# Fitting a minibinder to a basic patch on an oxidoreductase

How do you bind a surface where positive charges sit right beside greasy rings? Arginine and lysine want polar partners, proline and tryptophan want hydrocarbon, and a small binder has to accommodate both within a few helical turns. That was the problem posed by our target, a TIGR03618 family F420-dependent PPOX class oxidoreductase from a Dehalococcoidia bacterium.

Here is the target: MAELSEDARHLLEEPNLASFVTLMKDGTPHVTPTWVDHDGTHVLINTVVGHQKALNVERNKHVAVMVMDRSNGGRYVQVRGRVVEIIGGQVAFDSIEKLSQKYRGASYPRREGEERLMLKILPEHITGQGGGRGRGGSRWGQAS

And here is the starting 63-residue minibinder: VSIKELLKDIEEAKAIIQSLLLSGNPKNINKAVDYLEEWDKLIKKGEVTEEQKRVFEELREMI

Co-folded model of the target and the binder:
């Protein structure tokens, strides 16, 4: 198990898109951009019953998530890990509602027949670069 | 521009809506979601091709 650093948590909290990688039945990668969140310990991805990433993680729990700062491509994190829980119902809906507010500033409209799933991803390996910009403490040493 | 008009060229419709979803701008993302909601209404009415339905699901996977 690896722990999310403060910088990793901030990247996940900011409205940066994630690249979410799952494995197809034949072992080849499937990757799409999607919304992302965290709970302090896990990376959280929301999906829908029947979508490809949901089908893939039911079969194979190994996943990767990469999040790049939308304003600074030198600031990113890659998390490799496992889906340890798949949670439906109100928990999944509350998750997509939070994501909707984060990314679009509006409530997620329920769609008849849509069943949401929250994927809890336990990090096993974390790599990346902290921000390359001068983000020091409150007032000292900040350049340009 | 209506979703019906956009769907006359499915590749162009995909490109436009995908660009809005990936823009990182809430106004653009909301516009994409509005397009997807109107597209879904056409699906529910049976007024789309199978290809149009598949492209809709691809775009939905991004949110």

Every structure and binding outcome here was computed, not measured. A script chose the mutations, always applying them to the best design so far.

## Helix 3 and its neighbours

We began with E37V in the binder. Honestly, the mutant looked like an improvement in predicted binding. Glutamate and valine both rested against target P109, but a proline ring offers a carboxylate nothing to pair with, so the small hydrocarbon was probably the better match. V37 was carried forward.

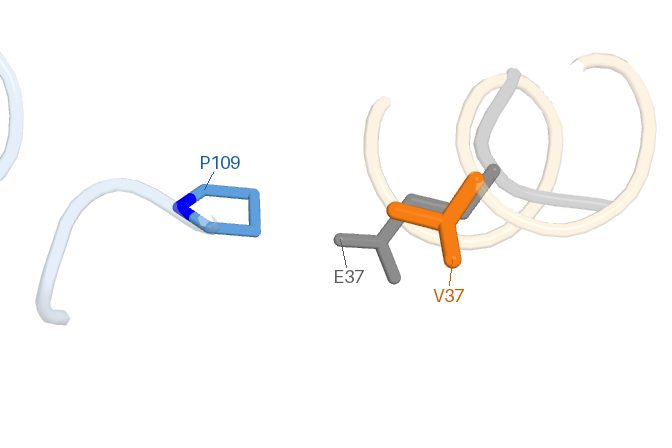
Binder mutation E37V beside target P109, with the old side chain gray, the new one orange and target residues blue. The close-ups each come from a single predicted structure, whose polar contacts are dashed; only those that persist from model to model count as bonds in the text.

The next design combined L22F, N30K and E61A. The computed binding verdict: much worsened. Binder F22 still touched target L17 and P33, but K30 replaced hydrogen bonds to target R104 with a neighbouring positive charge, and A61 lost side-chain hydrogen bonds to the backbone of target Q52 and K53. Binder D34 picked up a salt bridge to R104, yet no single mutation could be blamed for the net loss.

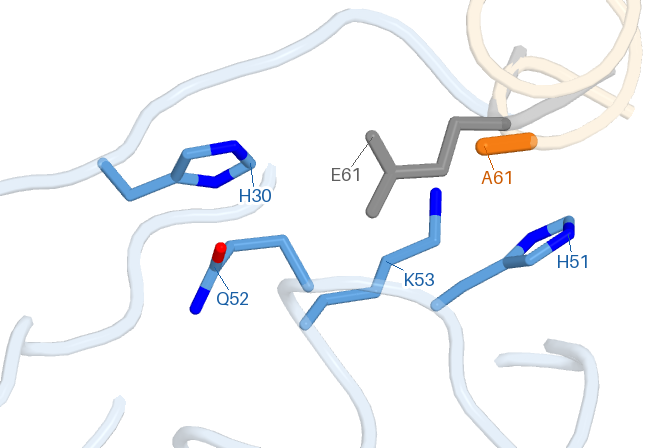
E61A with target H30, H51, Q52 and K53.

Variant N30A behaved as a compromised binder in the prediction. Asparagine had hydrogen-bonded to target R104, including its backbone, whereas alanine only grazed it. That suggested a need for a polar partner here.

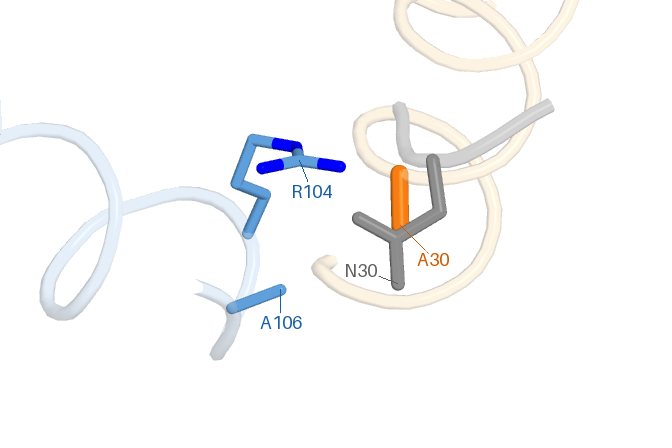
N30A with target R104 and A106.

The M62A variant looked like neither a better nor a worse predicted binder than the best design so far. Methionine had leaned on target P33, and alanine merely brushed P33, T34 and W35. The long side chain apparently contributed little, though it stayed in place.

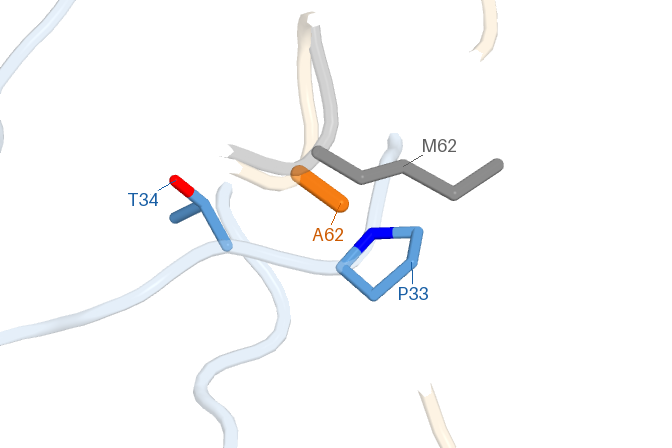
M62A with target P33 and T34.

## The contacts with P33 and R111

With L22H, D40G and E61D together, modelled engagement of the target waned sharply. No reliable pose emerged. The mutations had disturbed the contacts with target L17 and P33, with R111, and with H51 through K53 all at once, so their effects could not be separated.

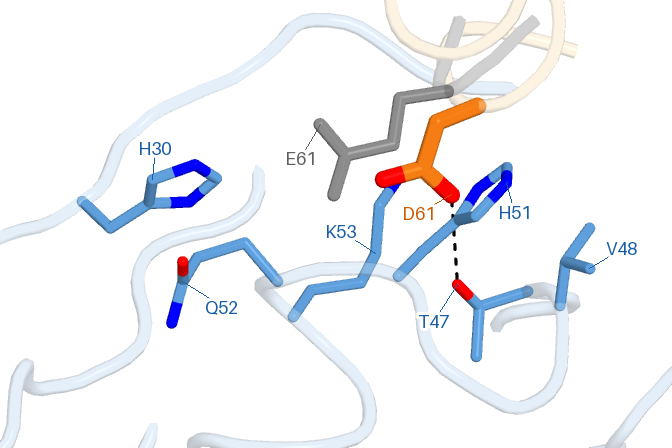
E61D with target H30, T47, V48, H51, Q52 and K53.

Honestly, the D40Y mutant looked like a big step backward in the prediction. The binder's aspartate had formed a salt bridge with target R111, and with tyrosine the model could not settle on a complex. The bulky ring or the missing charge might have been responsible.

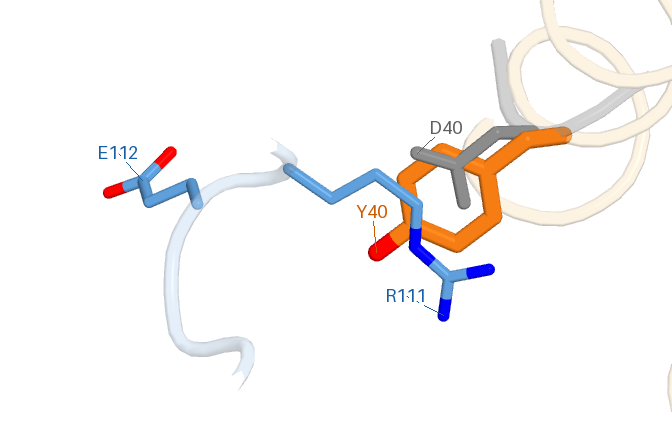
D40Y with target R111 and E112.

The predicted binding verdict for L22M in the binder: worsened. Leucine had touched both L17 and P33 on the target, while methionine reached only L17. Both side chains are hydrophobic, so leucine's branched shape was probably what mattered.

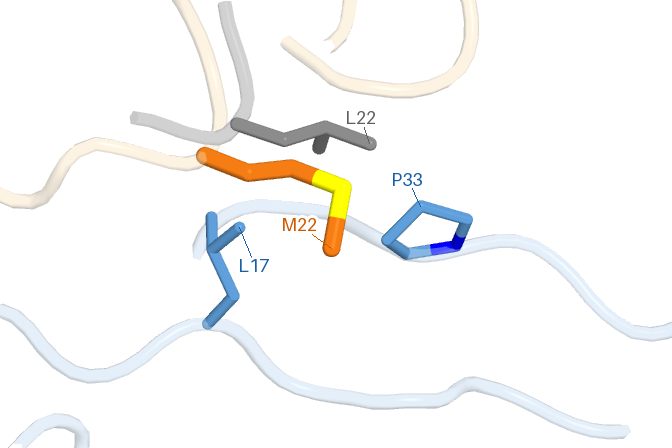
L22M with target L17 and P33.

The variant with L22M, R60Y and I63E behaved as a severely compromised binder in the model, which found no dependable pose. Binder R60 had bonded to target Y108 and E114, and I63 had lain against target W35. Putting a carboxylate beside that tryptophan may have hurt, but L22M was already unfavorable alone, and the shares were unclear.

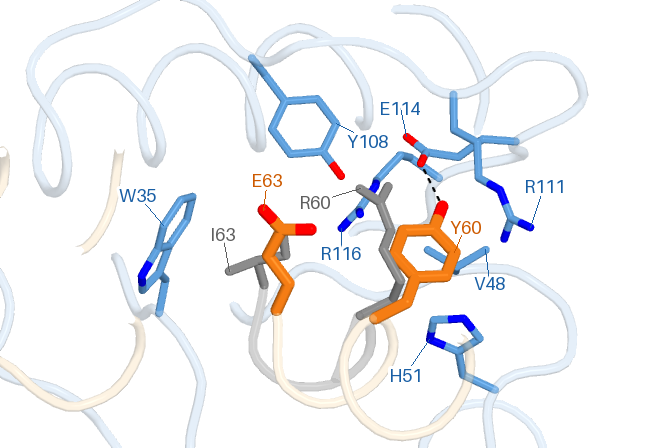
R60Y and I63E with target W35, H51, Y108, R111, E114 and R116.

## Around the target's arginines

The variant with D9S, P26K and N30S looked like a better predicted binder than the best design so far. Binder position 9 had no lasting target contact either way, K26 lay against target R104 as proline had, and S30 kept a hydrogen bond to R104, though not to its backbone. Binder D34 gained a salt bridge with R104, while binder G24 lost its backbone hydrogen bond to target R70. The credit belonged to the set, and all three mutations were kept.

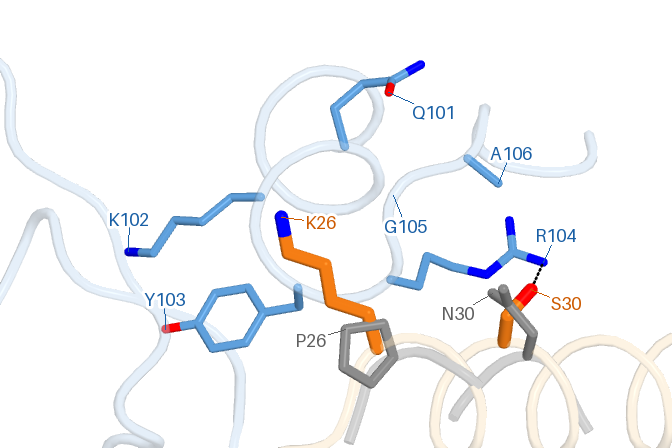
P26K and N30S with the target stretch from Q101 to A106.

Predicted engagement of the target by the R60D variant intensified. The binder's arginine had bonded to target Y108 and E114, but it also sat near the like charges of R111 and R116. Aspartate instead formed a salt bridge with R111 and a hydrogen bond with target H51, plausibly turning repulsion into attraction.

The neighbours adjusted too. Binder D40 gave up its salt bridge to R111, so that pairing was not indispensable, and F56 and K44 lost their contacts with that arginine. Binder V33 reached target W35, V37 reached R111, and G24 regained its bond to R70. D60 joined the best design so far.

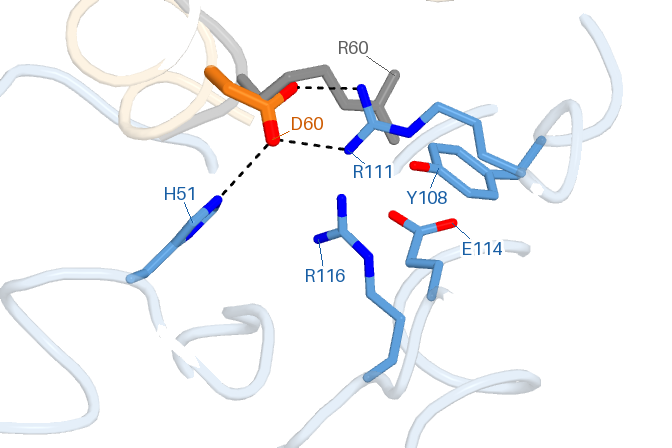
R60D with target H51, Y108, R111, E114 and R116.

Then came V37D. Honestly, this mutant looked like a step backward for computed binding. Aspartate still touched target P109 and even made a salt bridge with R111, but binder D60 now sat near the like charge of target E114, and backbone bonds to target R70 and T34 disappeared. Valine had now beaten both acids, suggesting that nonpolar packing was worth more here than an ion pair.

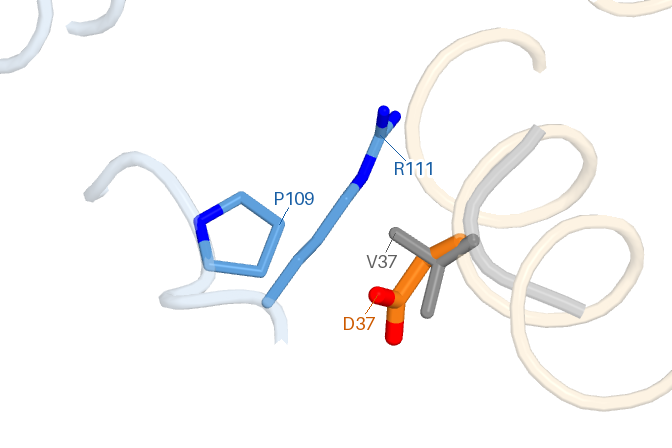
V37D with target P109 and R111.

The modelled binding verdict for D34Y in the binder: steady. A salt bridge with target R104 was exchanged for ring packing against target P109. Perhaps the two were of similar value, or neither mattered much. D34 stayed.

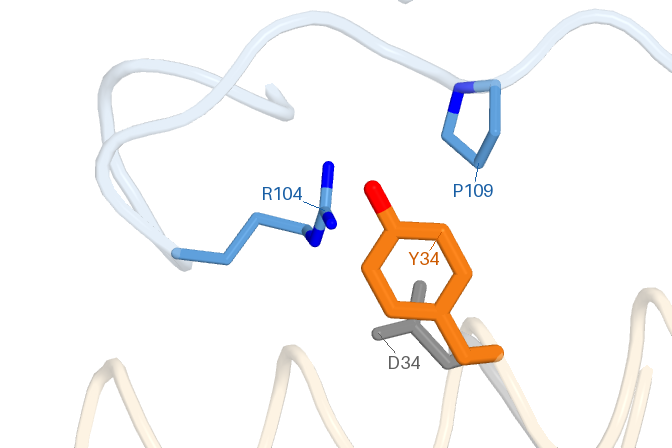
D34Y with target R104 and P109.

## The binder's C terminus and the W35 patch

The variant with D60I, E61T and I63R behaved as a far weaker predicted binder, and the model could not place it with confidence. It removed the acids that had paired with target R111 and K53, and put a positive charge where the binder had met target W35 and R116. Any of these could have contributed.

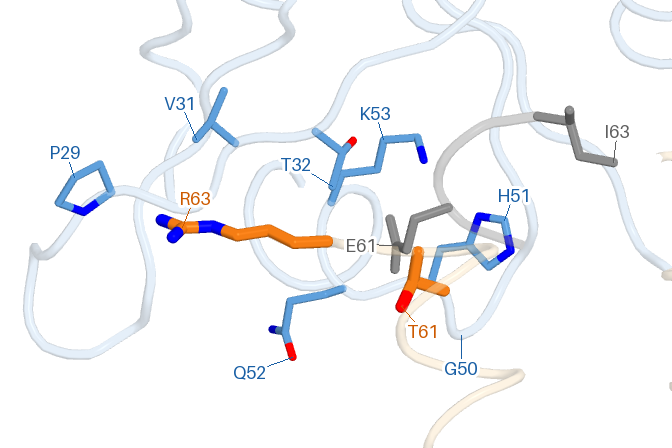
E61T and I63R, laid onto the earlier design's pose, with target T32, H51, Q52 and K53.

The V33W variant looked like a much worse binder than the best design so far, according to the model. Valine had nestled among target W35, R104 and P109. Tryptophan kept the first two but traded P109 for Y108, and binder I63 lost its backbone hydrogen bond to target R116. Although E61 and I63 found new contacts, the large ring seemed to have pushed the binder out of its fit.

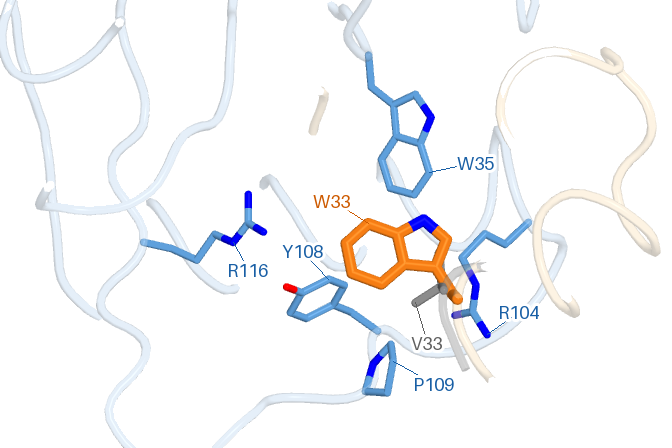
V33W with target W35, R104, Y108, P109 and R116.

With I29W, D34Y and D60W, computed engagement of the target waned steeply. Binder W29 left target R104 for L17 and W35 while keeping Y103, Y34 found no stable partner, and S30 lost R104 too. Binder W60 touched target Y108 and R111 and hydrogen-bonded to E114, but gave up the aspartate's salt bridge and its bond to H51. Since D34Y alone had been neutral, suspicion fell on the tryptophans, without singling out either.

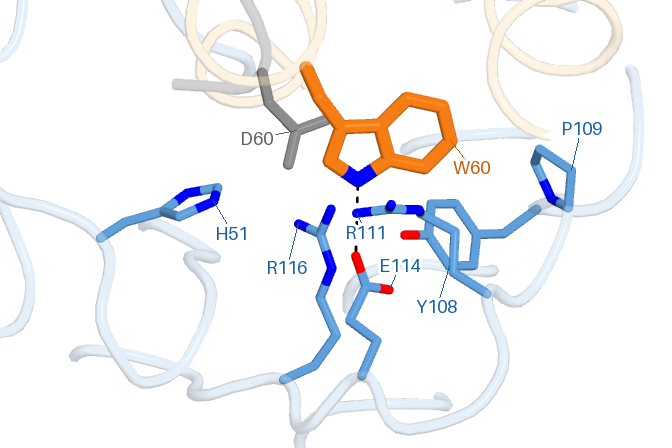
D60W with target H51, Y108, P109, R111, E114 and R116.

Honestly, the E61D mutant looked like a long step backward in predicted binding. Aspartate kept the salt bridge with target K53 and hydrogen-bonded to H51, but lost the packing on T32 and Q52 and the bond to the Q52 backbone. Binder D60 also lost its bond to H51 and sat near target E114. The charge was unchanged, so glutamate's extra methylene probably supplied necessary reach.

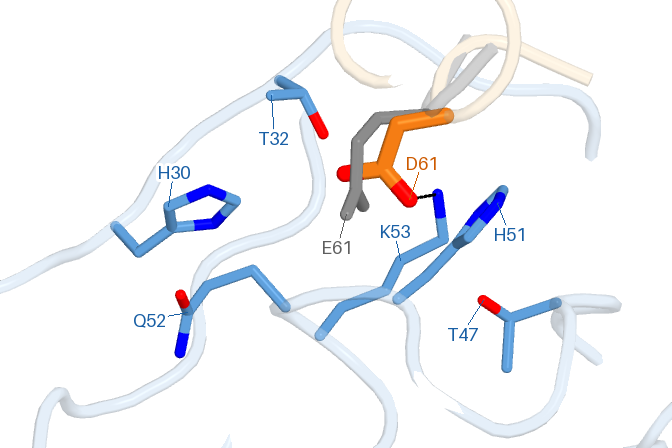
E61D with target H30, T32, T47, H51, Q52 and K53.

## Along helix 3

The predicted binding verdict for K26P in the binder: steady. The restored proline rested on target R104 just as lysine had, although binder V33 lost touch with target W35. So lysine was unlikely to explain the earlier gain from D9S, P26K and N30S. K26 remained.

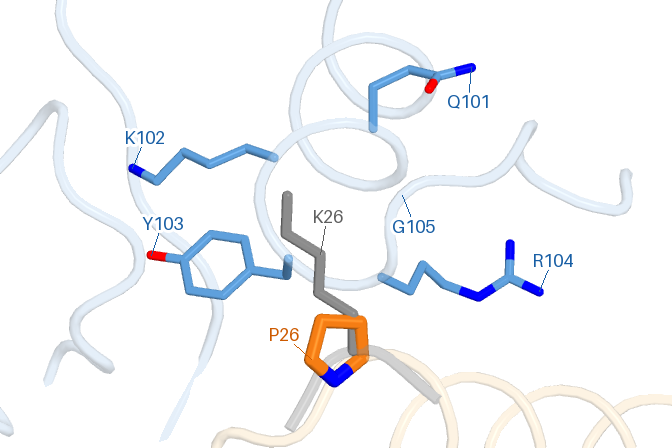
K26P with the target stretch from Q101 to G105.

Variant L36A behaved, in the prediction, as a binder equivalent to the best design so far. Both side chains only skimmed target R111, which probably explained the indifference, despite a lost backbone bond between binder M62 and target T34. L36 was retained.

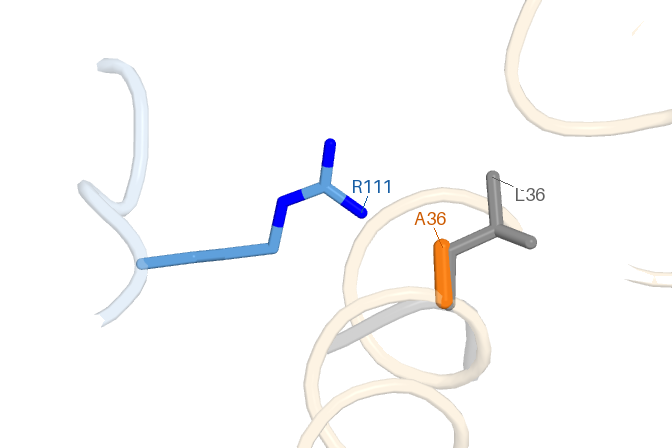
L36A with target R111.

## What this surface asked for

The best design overall carried D9S, P26K, N30S, E37V and R60D. It had a confidently modelled interface and was predicted to bind far better than the start.

Its sequence: VSIKELLKSIEEAKAIIQSLLLSGNKKNISKAVDYLVEWDKLIKKGEVTEEQKRVFEELDEMI

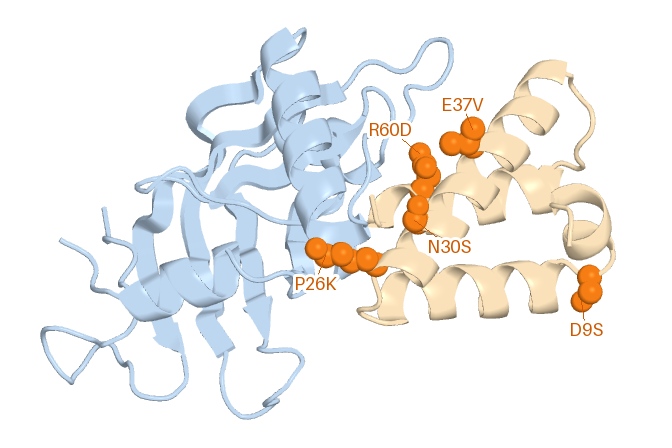
The whole final complex, with the target pale blue, the binder pale orange and side chains that differ from the start as orange spheres.

The predictions favored acids at binder positions 60 and 61: aspartate facing target R111 and H51, and the longer glutamate reaching target T32, Q52 and K53. They favored a small hydrogen-bonding residue at binder position 30, against target R104.

For the nonpolar patches, they favored compact, branched side chains: binder L22 on target P33, V33 among W35, R104 and P109, and V37 on P109. Binder I29 and I63 also packed against the target, though neither was tested alone. Positions 26, 34, 36 and 62 tolerated the single mutations tried.

What the predictions argued against was a large aromatic ring at binder position 33 or 40, methionine at 22, alanine at 30, arginine at 60, a shortened acid at 61, and an acid at 37, even when it made a salt bridge.